Replacements in a nanobody against ThiS

The target is the thiamine biosynthesis protein ThiS from Polyangiaceae.

Target sequence: MVVIELYGVARLRAGHDHVEVEASSLGEAIQALGARCPALSPHVVEGPRLSPSYLVAVNGRHLTADPDTPLAEGDVVVLLSADAGG

Starting nanobody, numbered sequentially along the chain: QVQLQESGGGLVQAGGSLRLTCALSERNSNIVMLGWFRQPPGKEREFVASLIVKIGVAHYTDSVKGRFTISRDNAENTLYLQMNSLKTEDTAVYYCAALELRPGIESAEYDYWGQGTQVTVSS

Predicted complex (target, then binder):
């Protein structure tokens, strides 16, 4: 299981602080998130891809929007808007 | 470009506390995450804690949860690591790091690093 943590607009639209999904890549996790939380489409997610204004922090280690990013069991993925840095 | 300088390391007995400080030389609104890493003797550098700057969310490696707290003083442009209930396995060189997300870049790693400060926990 990968944990996806939601904040701001994404949290409000999804109605959840976090979602647990089975995934081995970011693209799989994002697709599962969209299936679980349809209100996130298309503004936050669309299929296996994040909307251009979003990216994730993986385990506090790096930022990425690349759907091919590998994920492992127990990974924590924080969904961030690009405005979160500003 | 931002410079990072750690301080506050030293020798402490197990069960004790230390507070590490990391001074950042400039403000940079593109810095999205701040973090602490450590390198134990003879081991690879490992993640300790991070803080997502704008939303104030912290993440910790499992071995330090409940004992360490990452925090930031925005007015002084300073990152802290409060380390309580220290154990001998916490002995390491501790580094602060900053992650900048530049315009047009869709991914980023921590790429600004301090020189490190030694923490030694004796039994």
């Amino acid at each position: 299981m990968v944990v996806i943590e939601l904040y701001g607009v994404a949290r409000l639209r999804a109605g959840h602080d976090h979602v647990e999904v089975e995934a081995s890549s970011l693209g799989e996790a994002i697709q599962a998130l969209g299936a679980r939380c349809p209100a996130l489409s298309p503004h936050v997610v669309e299929g296996p891809r994040l909307s251009p204004s979003y990216l994730v922090a993986v385990n506090g280690r790096h930022l990425t929007a690349d759907p091919d990013t590998p994920l492992a069991e127990g990974d924590v993925v924080v969904l961030l808007s690009a405005d979160a840095g500003g | 470009q931002v410079q990072l300088q750690e301080s506050g390391g030293g020798l402490v007995q197990a069960g004790g506390s230390l507070r590490l400080t990391c001074a950042l030389s400039e403000r940079n609104s593109n810095i999205v995450m701040l973090g602490w890493f450590r390198q134990p003797p003879g081991k690879e550098r490992e993640f300790v804690a991070s803080l997502i700057v704008k939303i104030g969310v912290a993440h910790y490696t499992d071995s330090v949860k409940g004992r360490f707290t990452i925090s930031r003083d925005n007015a002084e442009n300073t990152l802290y690591l409060q380390m309580n209930s220290l154990k001998t396995e916490d002995t390491a060189v501790y580094y602060c790091a900053a992650l900048e997300l530049r315009p047009g870049i869709e991914s980023a790693e921590y790429d600004y690093w301090g020189q490190g400060t030694q923490v030694t926990v004796s039994s």

All structures and binding effects described here are computed predictions, not measurements.

The first mutant is V32I+Y110L. The binder's Val32, in CDR1, touches target Leu63, while Tyr110, in CDR3, lies against target Arg61 and hydrogen-bonds to the Gly60 backbone. Predicted binding is weaker, so the starting design remains the current lead. Ile32 still meets Leu63, but Leu110 makes no lasting contact, and other contacts shift. A flat ring may suit the arginine better than a branched side chain does, though either replacement could be responsible.

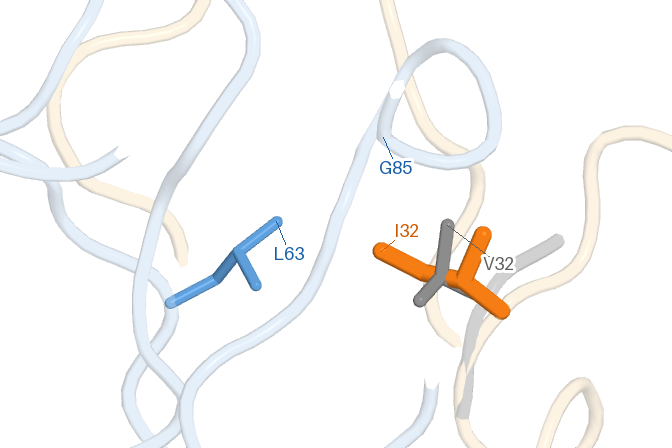
V32I near target Leu63 and Gly85, with the old side chain gray, the new one orange and target residues blue. Here and below, any dashes link polar atoms that lie close in one sampled model; the text counts only contacts that most of the models share.

S50Y+I52D changes CDR2, where Ser50 sits against target Gly60 and Ile52 against target Val78 and Leu80. Predicted affinity falls sharply. The mutant cannot be placed reliably on the target, so its contacts are unknown. Plausibly, tyrosine crowds a tight spot, or aspartate's charge is costly to bury against hydrophobic residues.

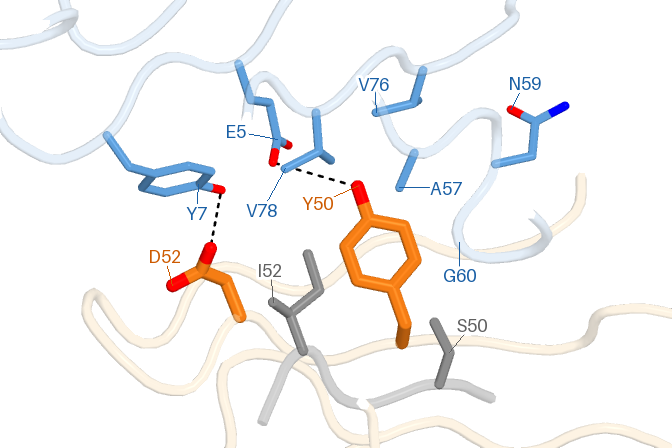
S50Y+I52D with target Ala57, Asn59, Gly60, Val76 and Val78.

In S29G+A108S, the outgoing Ser29 only grazes target Gly85 and Gly86, and Ala108 forms a backbone hydrogen bond with target Leu63. Predicted binding is about the same, and the pair is not kept. Gly29 has no persistent partner, and Ser108 preserves the bond. A bond between main chains can probably tolerate an exchange of one small side chain for another.

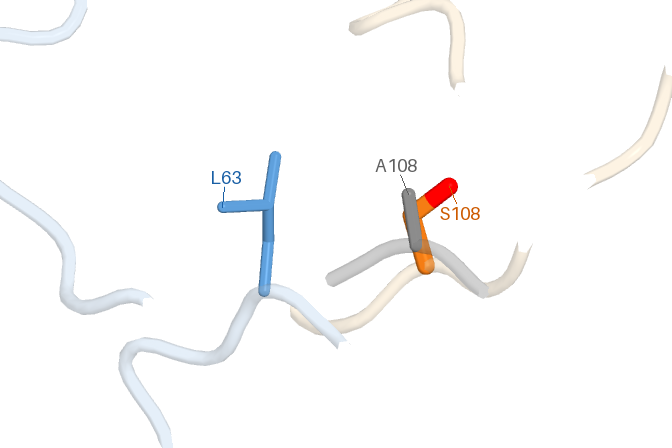
A108S beside target Leu63.

S107T+E109Y alters two CDR3 residues: Ser107, which touches target Thr64, and Glu109, which touches target His62. Predicted affinity rises, and this mutant becomes the current lead. Thr107 keeps the contact with Thr64 and adds a hydrogen bond to it, while Tyr109 rests against His62. Threonine's branching may steady its hydroxyl and this stretch of backbone, and tyrosine offers the histidine a broad surface. Their separate contributions are unknown.

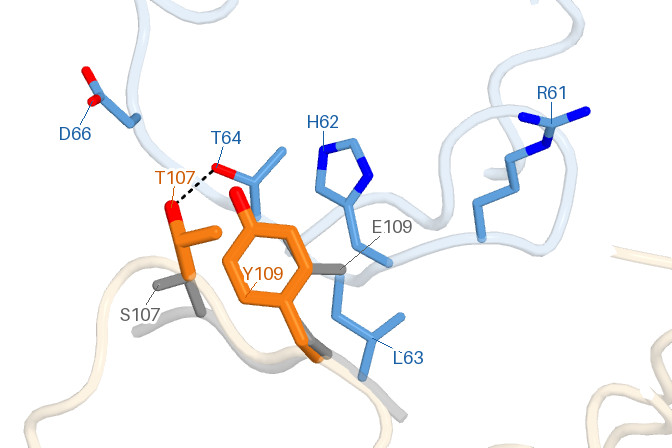
S107T+E109Y along target Arg61, His62, Leu63, Thr64 and Asp66.

E106S+Y109G removes the new tyrosine from target His62 and also replaces Glu106. That glutamate shares a backbone hydrogen bond with target Ala65 and leans on both Ala65 and the similarly charged Asp66. The predicted result is weaker binding. Both new residues merely brush the target, the backbone bond is gone, and the binder's Leu99 loses His62. Any relief of charge repulsion seems outweighed by lost packing and perhaps a looser loop.

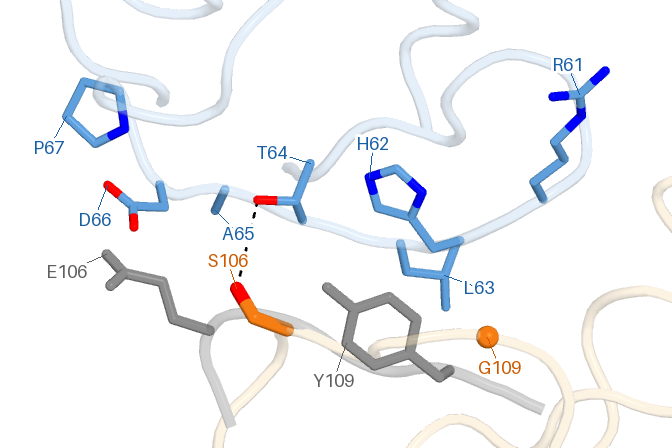
E106S+Y109G with the target stretch from Arg61 to Pro67.

K54T replaces a CDR2 lysine that has no stable target contact in the current lead. Predicted affinity is essentially unchanged, and Lys54 stays. Threonine finds no partner either, which suggests that this position contributes little to the interface.

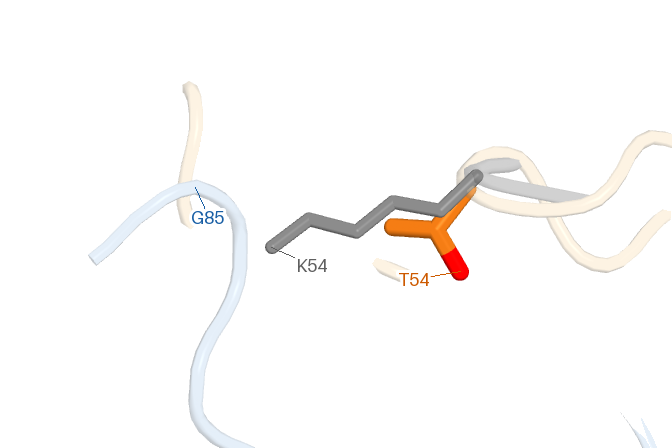
K54T near target Gly85.

A108V+Y110G involves the alanine whose backbone bonds to target Leu63 and the tyrosine that meets target Gly60 and Arg61. Binding is predicted to be weaker. Val108 now touches His62, the backbone bond to Leu63 passes to the binder's Thr107, and Gly110 holds no contact. CDR3 appears to have slipped along the target, perhaps because valine needs more room, or because no ring anchors position 110.

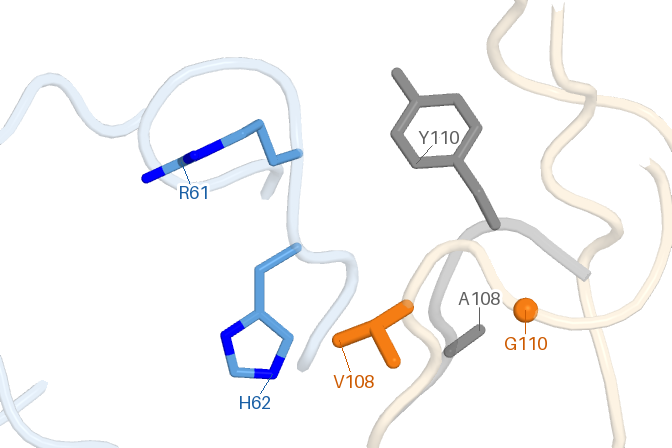
A108V+Y110G by target Arg61 and His62, with the old binder laid onto the new pose.

With V32S+K54Y, the binder exchanges the valine touching target Leu63 and the lysine that has no regular partner. Predicted affinity falls. Ser32 hardly reaches Leu63, and Tyr54 only skims target Ala84. Since position 54 accepted threonine, the lost hydrophobic contact at 32 is the likelier cause, although a cost from the bulky tyrosine cannot be excluded.

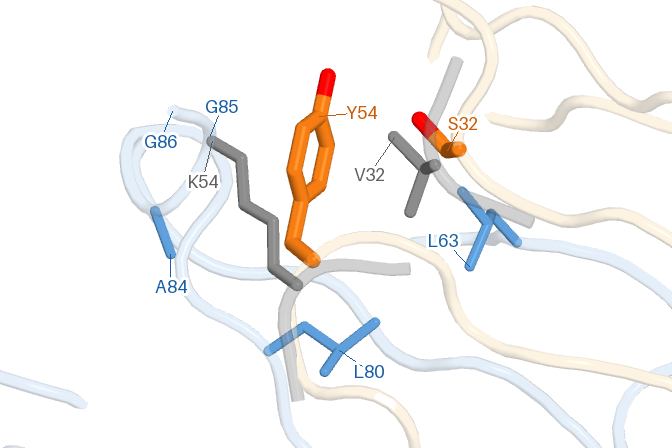
V32S+K54Y with target Leu63, Leu80, Ala84, Gly85 and Gly86.

I52F+E106K replaces the isoleucine on target Val78 and Leu80 and the glutamate beside target Ala65 and Asp66. This pair gives weaker predicted binding. Phe52 additionally reaches target Ala57, but the binder's Val32 loses Leu63. Lys106 keeps the backbone bond to Ala65, yet loses the packing and forms no salt bridge with Asp66. The larger ring may nudge the binder out of place, and an opposite charge offers little if it finds no partner.

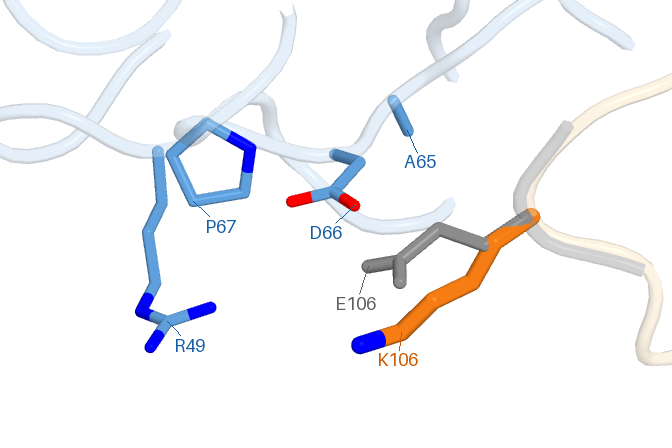
E106K with target Arg49, Ala65, Asp66 and Pro67.

Next comes V57T+L99F. The binder's Val57, in CDR2, touches target Tyr7, and Leu99, in CDR3, sits against target His62 and Leu63. Predicted binding is much weaker. Both new residues keep those partners, but Val32 loses target Leu63 and Glu106 loses its packing against target Ala65. Phenylalanine may push its neighbors away, though these modest changes do not fully explain so large a drop.

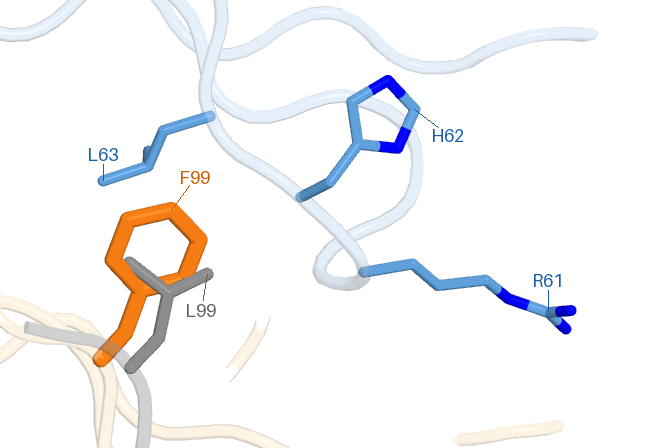
L99F with target Arg61, His62 and Leu63.

S50N+V57P changes the valine on target Tyr7 along with Ser50, which in the current lead both touches target Gly60 and hydrogen-bonds to its backbone. Predicted affinity falls steeply. Pro57 still meets Tyr7, whereas Asn50 touches Gly60 without the bond, and the binder's Met33 loses Gly60. Like the earlier tyrosine, asparagine may be too large here. Proline, which restricts the backbone and cannot donate a hydrogen bond, could also distort CDR2.

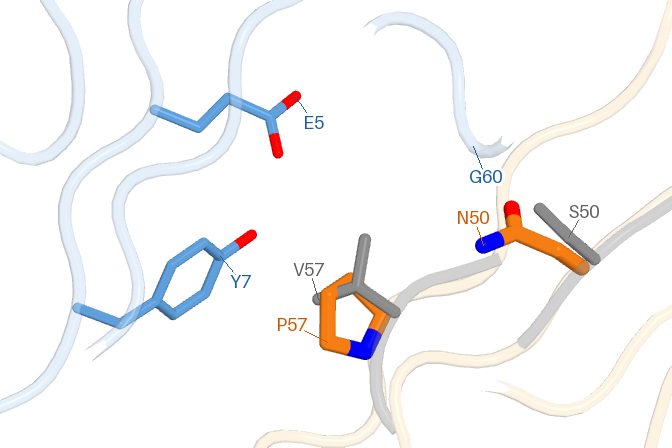
S50N+V57P with target Glu5, Tyr7 and Gly60.

I55T acts alone on a CDR2 isoleucine that contacts target Tyr7 and Leu80 in the current lead. Predicted binding weakens. Thr55 leaves Leu80 and retains only a glancing contact with Tyr7. The smaller, more polar residue probably covers this hydrophobic patch poorly, and here the loss can be assigned to a single position.

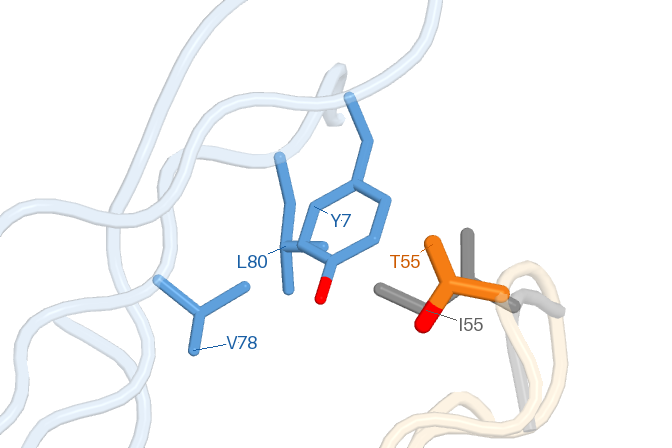
I55T with target Tyr7, Val78 and Leu80.

V57M+L99F again replaces the valine on target Tyr7 and the leucine on target His62 and Leu63. There is a large fall in predicted affinity. Met57 spreads across target Glu5, Tyr7 and Val78, but Phe99 loses His62, and the binder's Glu106 and Tyr110 both lose packing. L99F is common to two large losses, which suggests that its ring disturbs the seating of CDR3, although it is never tested alone.

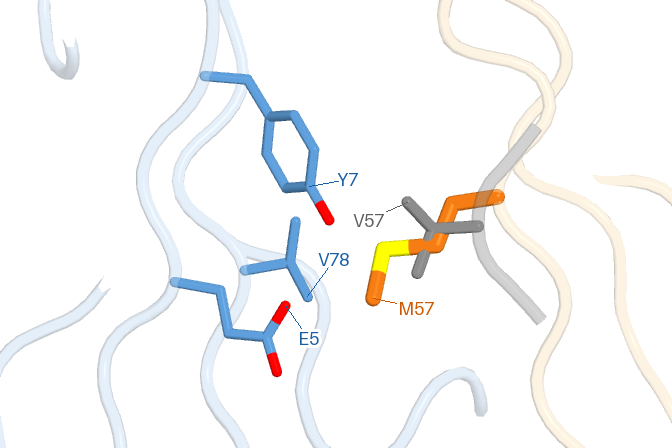
V57M with target Glu5, Tyr7 and Val78.

In S29P+Y110F, the serine being replaced has no lasting target contact in the current lead, and the tyrosine lies on target Arg61 while bonding to the Gly60 backbone. Predicted binding is stronger, making this the current lead. Pro29 stays clear of the target, and Phe110 keeps Arg61 but gives up the hydrogen bond. Set beside the leucine and glycine mutants, this suggests that the ring matters more than the hydroxyl. The contacts do not explain the gain itself, which might come from proline stiffening CDR1.

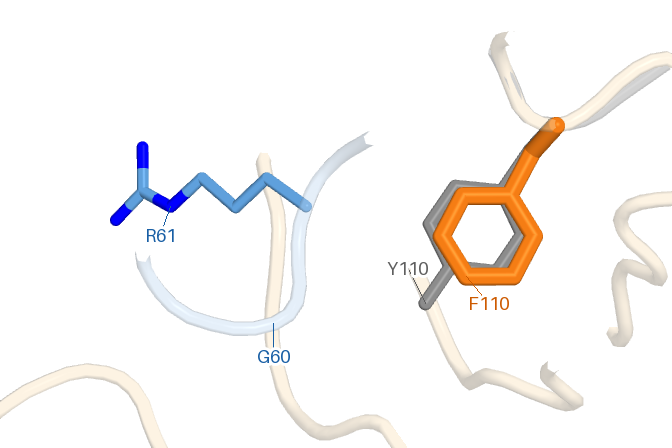
Y110F with target Gly60 and Arg61.

V57R is a single replacement of the valine that touches target Tyr7. Predicted affinity rises, and the mutant takes over as the current lead. Arg57 trades the Tyr7 contact for a salt bridge with target Glu5. Its long, positively charged side chain can pair with that carboxylate as none of the uncharged residues tried here can, which probably accounts for the gain.

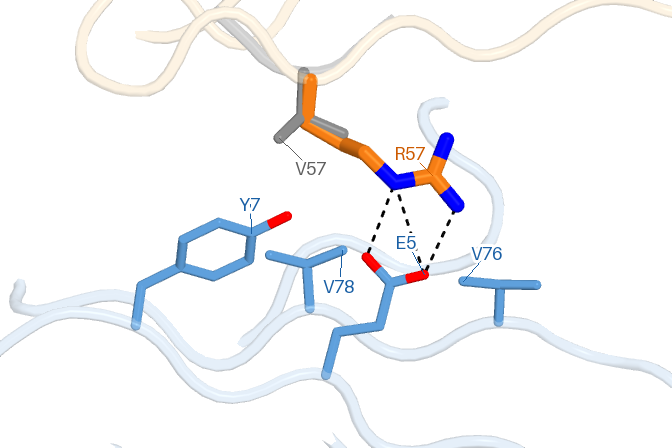
V57R with target Glu5, Tyr7, Val76 and Val78.

I52K+L101G replaces Ile52, on target Val78 and Leu80, and the CDR3 residue Leu101, on target Leu55. Binding is predicted to be far weaker, and no dependable bound arrangement emerges. Lysine, like the earlier aspartate, would bring a charge to a hydrophobic patch, while glycine would remove the side chain covering Leu55. Either could be enough.

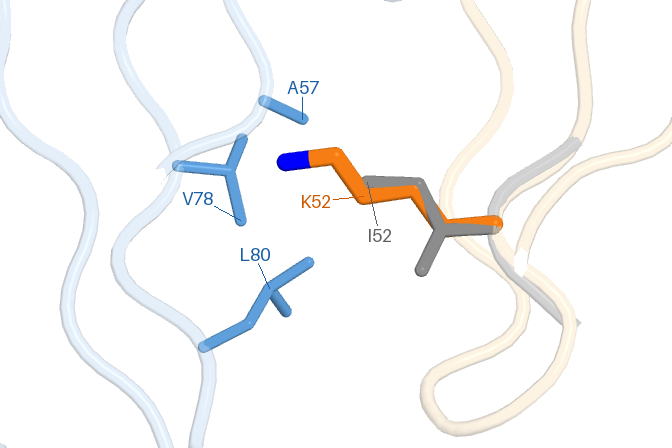
I52K with target Ala57, Val78 and Leu80, the mutant laid onto the earlier design's pose.

R57A+E106T exchanges the arginine paired with target Glu5 and the glutamate lying against target Ala65 and Asp66. Predicted affinity falls. Ala57 has no salt bridge and scarcely meets target Tyr7, while Thr106 keeps the backbone bond to Ala65 but not the packing. The missing bridge is a likely cause, in line with V57R, though position 106 may share the cost.

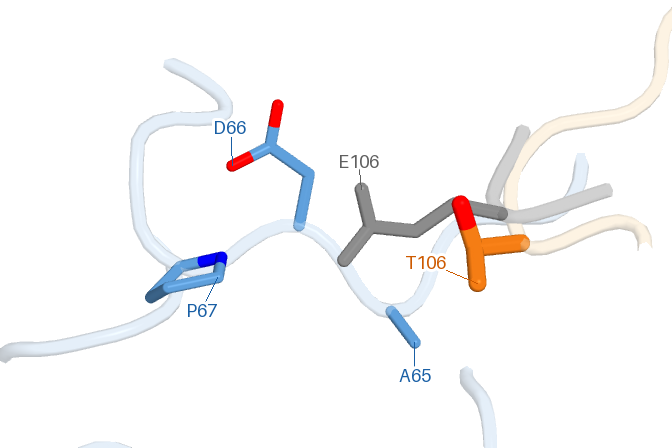
E106T with target Ala65, Asp66 and Pro67.

The best design overall is the lead reached with V57R, carrying S29P+V57R+S107T+E109Y+Y110F. Its predicted binding is far stronger than that of the starting nanobody, and its interface is modelled with confidence.

Final sequence: QVQLQESGGGLVQAGGSLRLTCALSERNPNIVMLGWFRQPPGKEREFVASLIVKIGRAHYTDSVKGRFTISRDNAENTLYLQMNSLKTEDTAVYYCAALELRPGIETAYFDYWGQGTQVTVSS

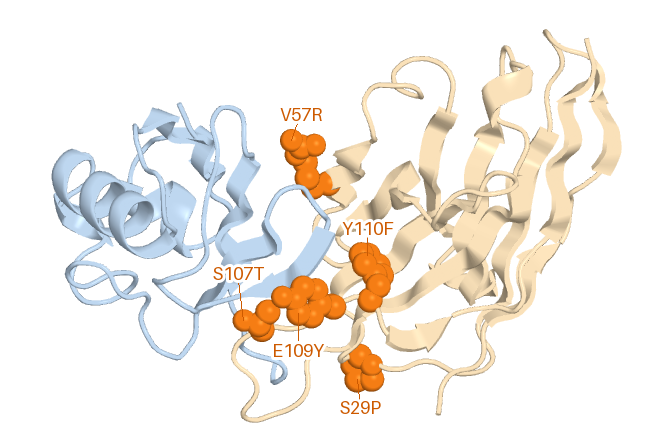
The final complex, with the target pale blue, the binder pale orange and the side chains that differ from the start as orange spheres.

The predictions favor a binder whose CDR3 runs closely along the target from Arg61 to Asp66, with backbone hydrogen bonds from binder positions 106 and 108 to target Ala65 and Leu63. This fit goes with a small residue at 108, threonine at 107 for target Thr64, and aromatic rings at 109 and 110 for target His62 and Arg61. Glutamate at 106 is worth keeping despite nearby Asp66, as no mutant replacing it improves predicted binding.

They also favor moderately sized hydrophobic side chains on the target's nonpolar surface: binder Val32, Met33 and Leu99 around target Leu63, Leu101 on target Leu55, Ile52 on target Val78 and Leu80, and Ile55 on target Tyr7. A small serine at 50 suits the target's Gly60 backbone, and arginine at 57 supplies the positive charge for target Glu5. Positions 29 and 54 need no direct contact.

The replacements to avoid appear to be charge at 52, extra bulk at 50, 52, 99 or 108, small polar residues at 32 or 55, and loss of the side chains at 101, 109 or 110. Most of these warnings rest on paired replacements, so the clearest single-position preferences in the predictions are isoleucine over threonine at 55 and arginine over valine at 57.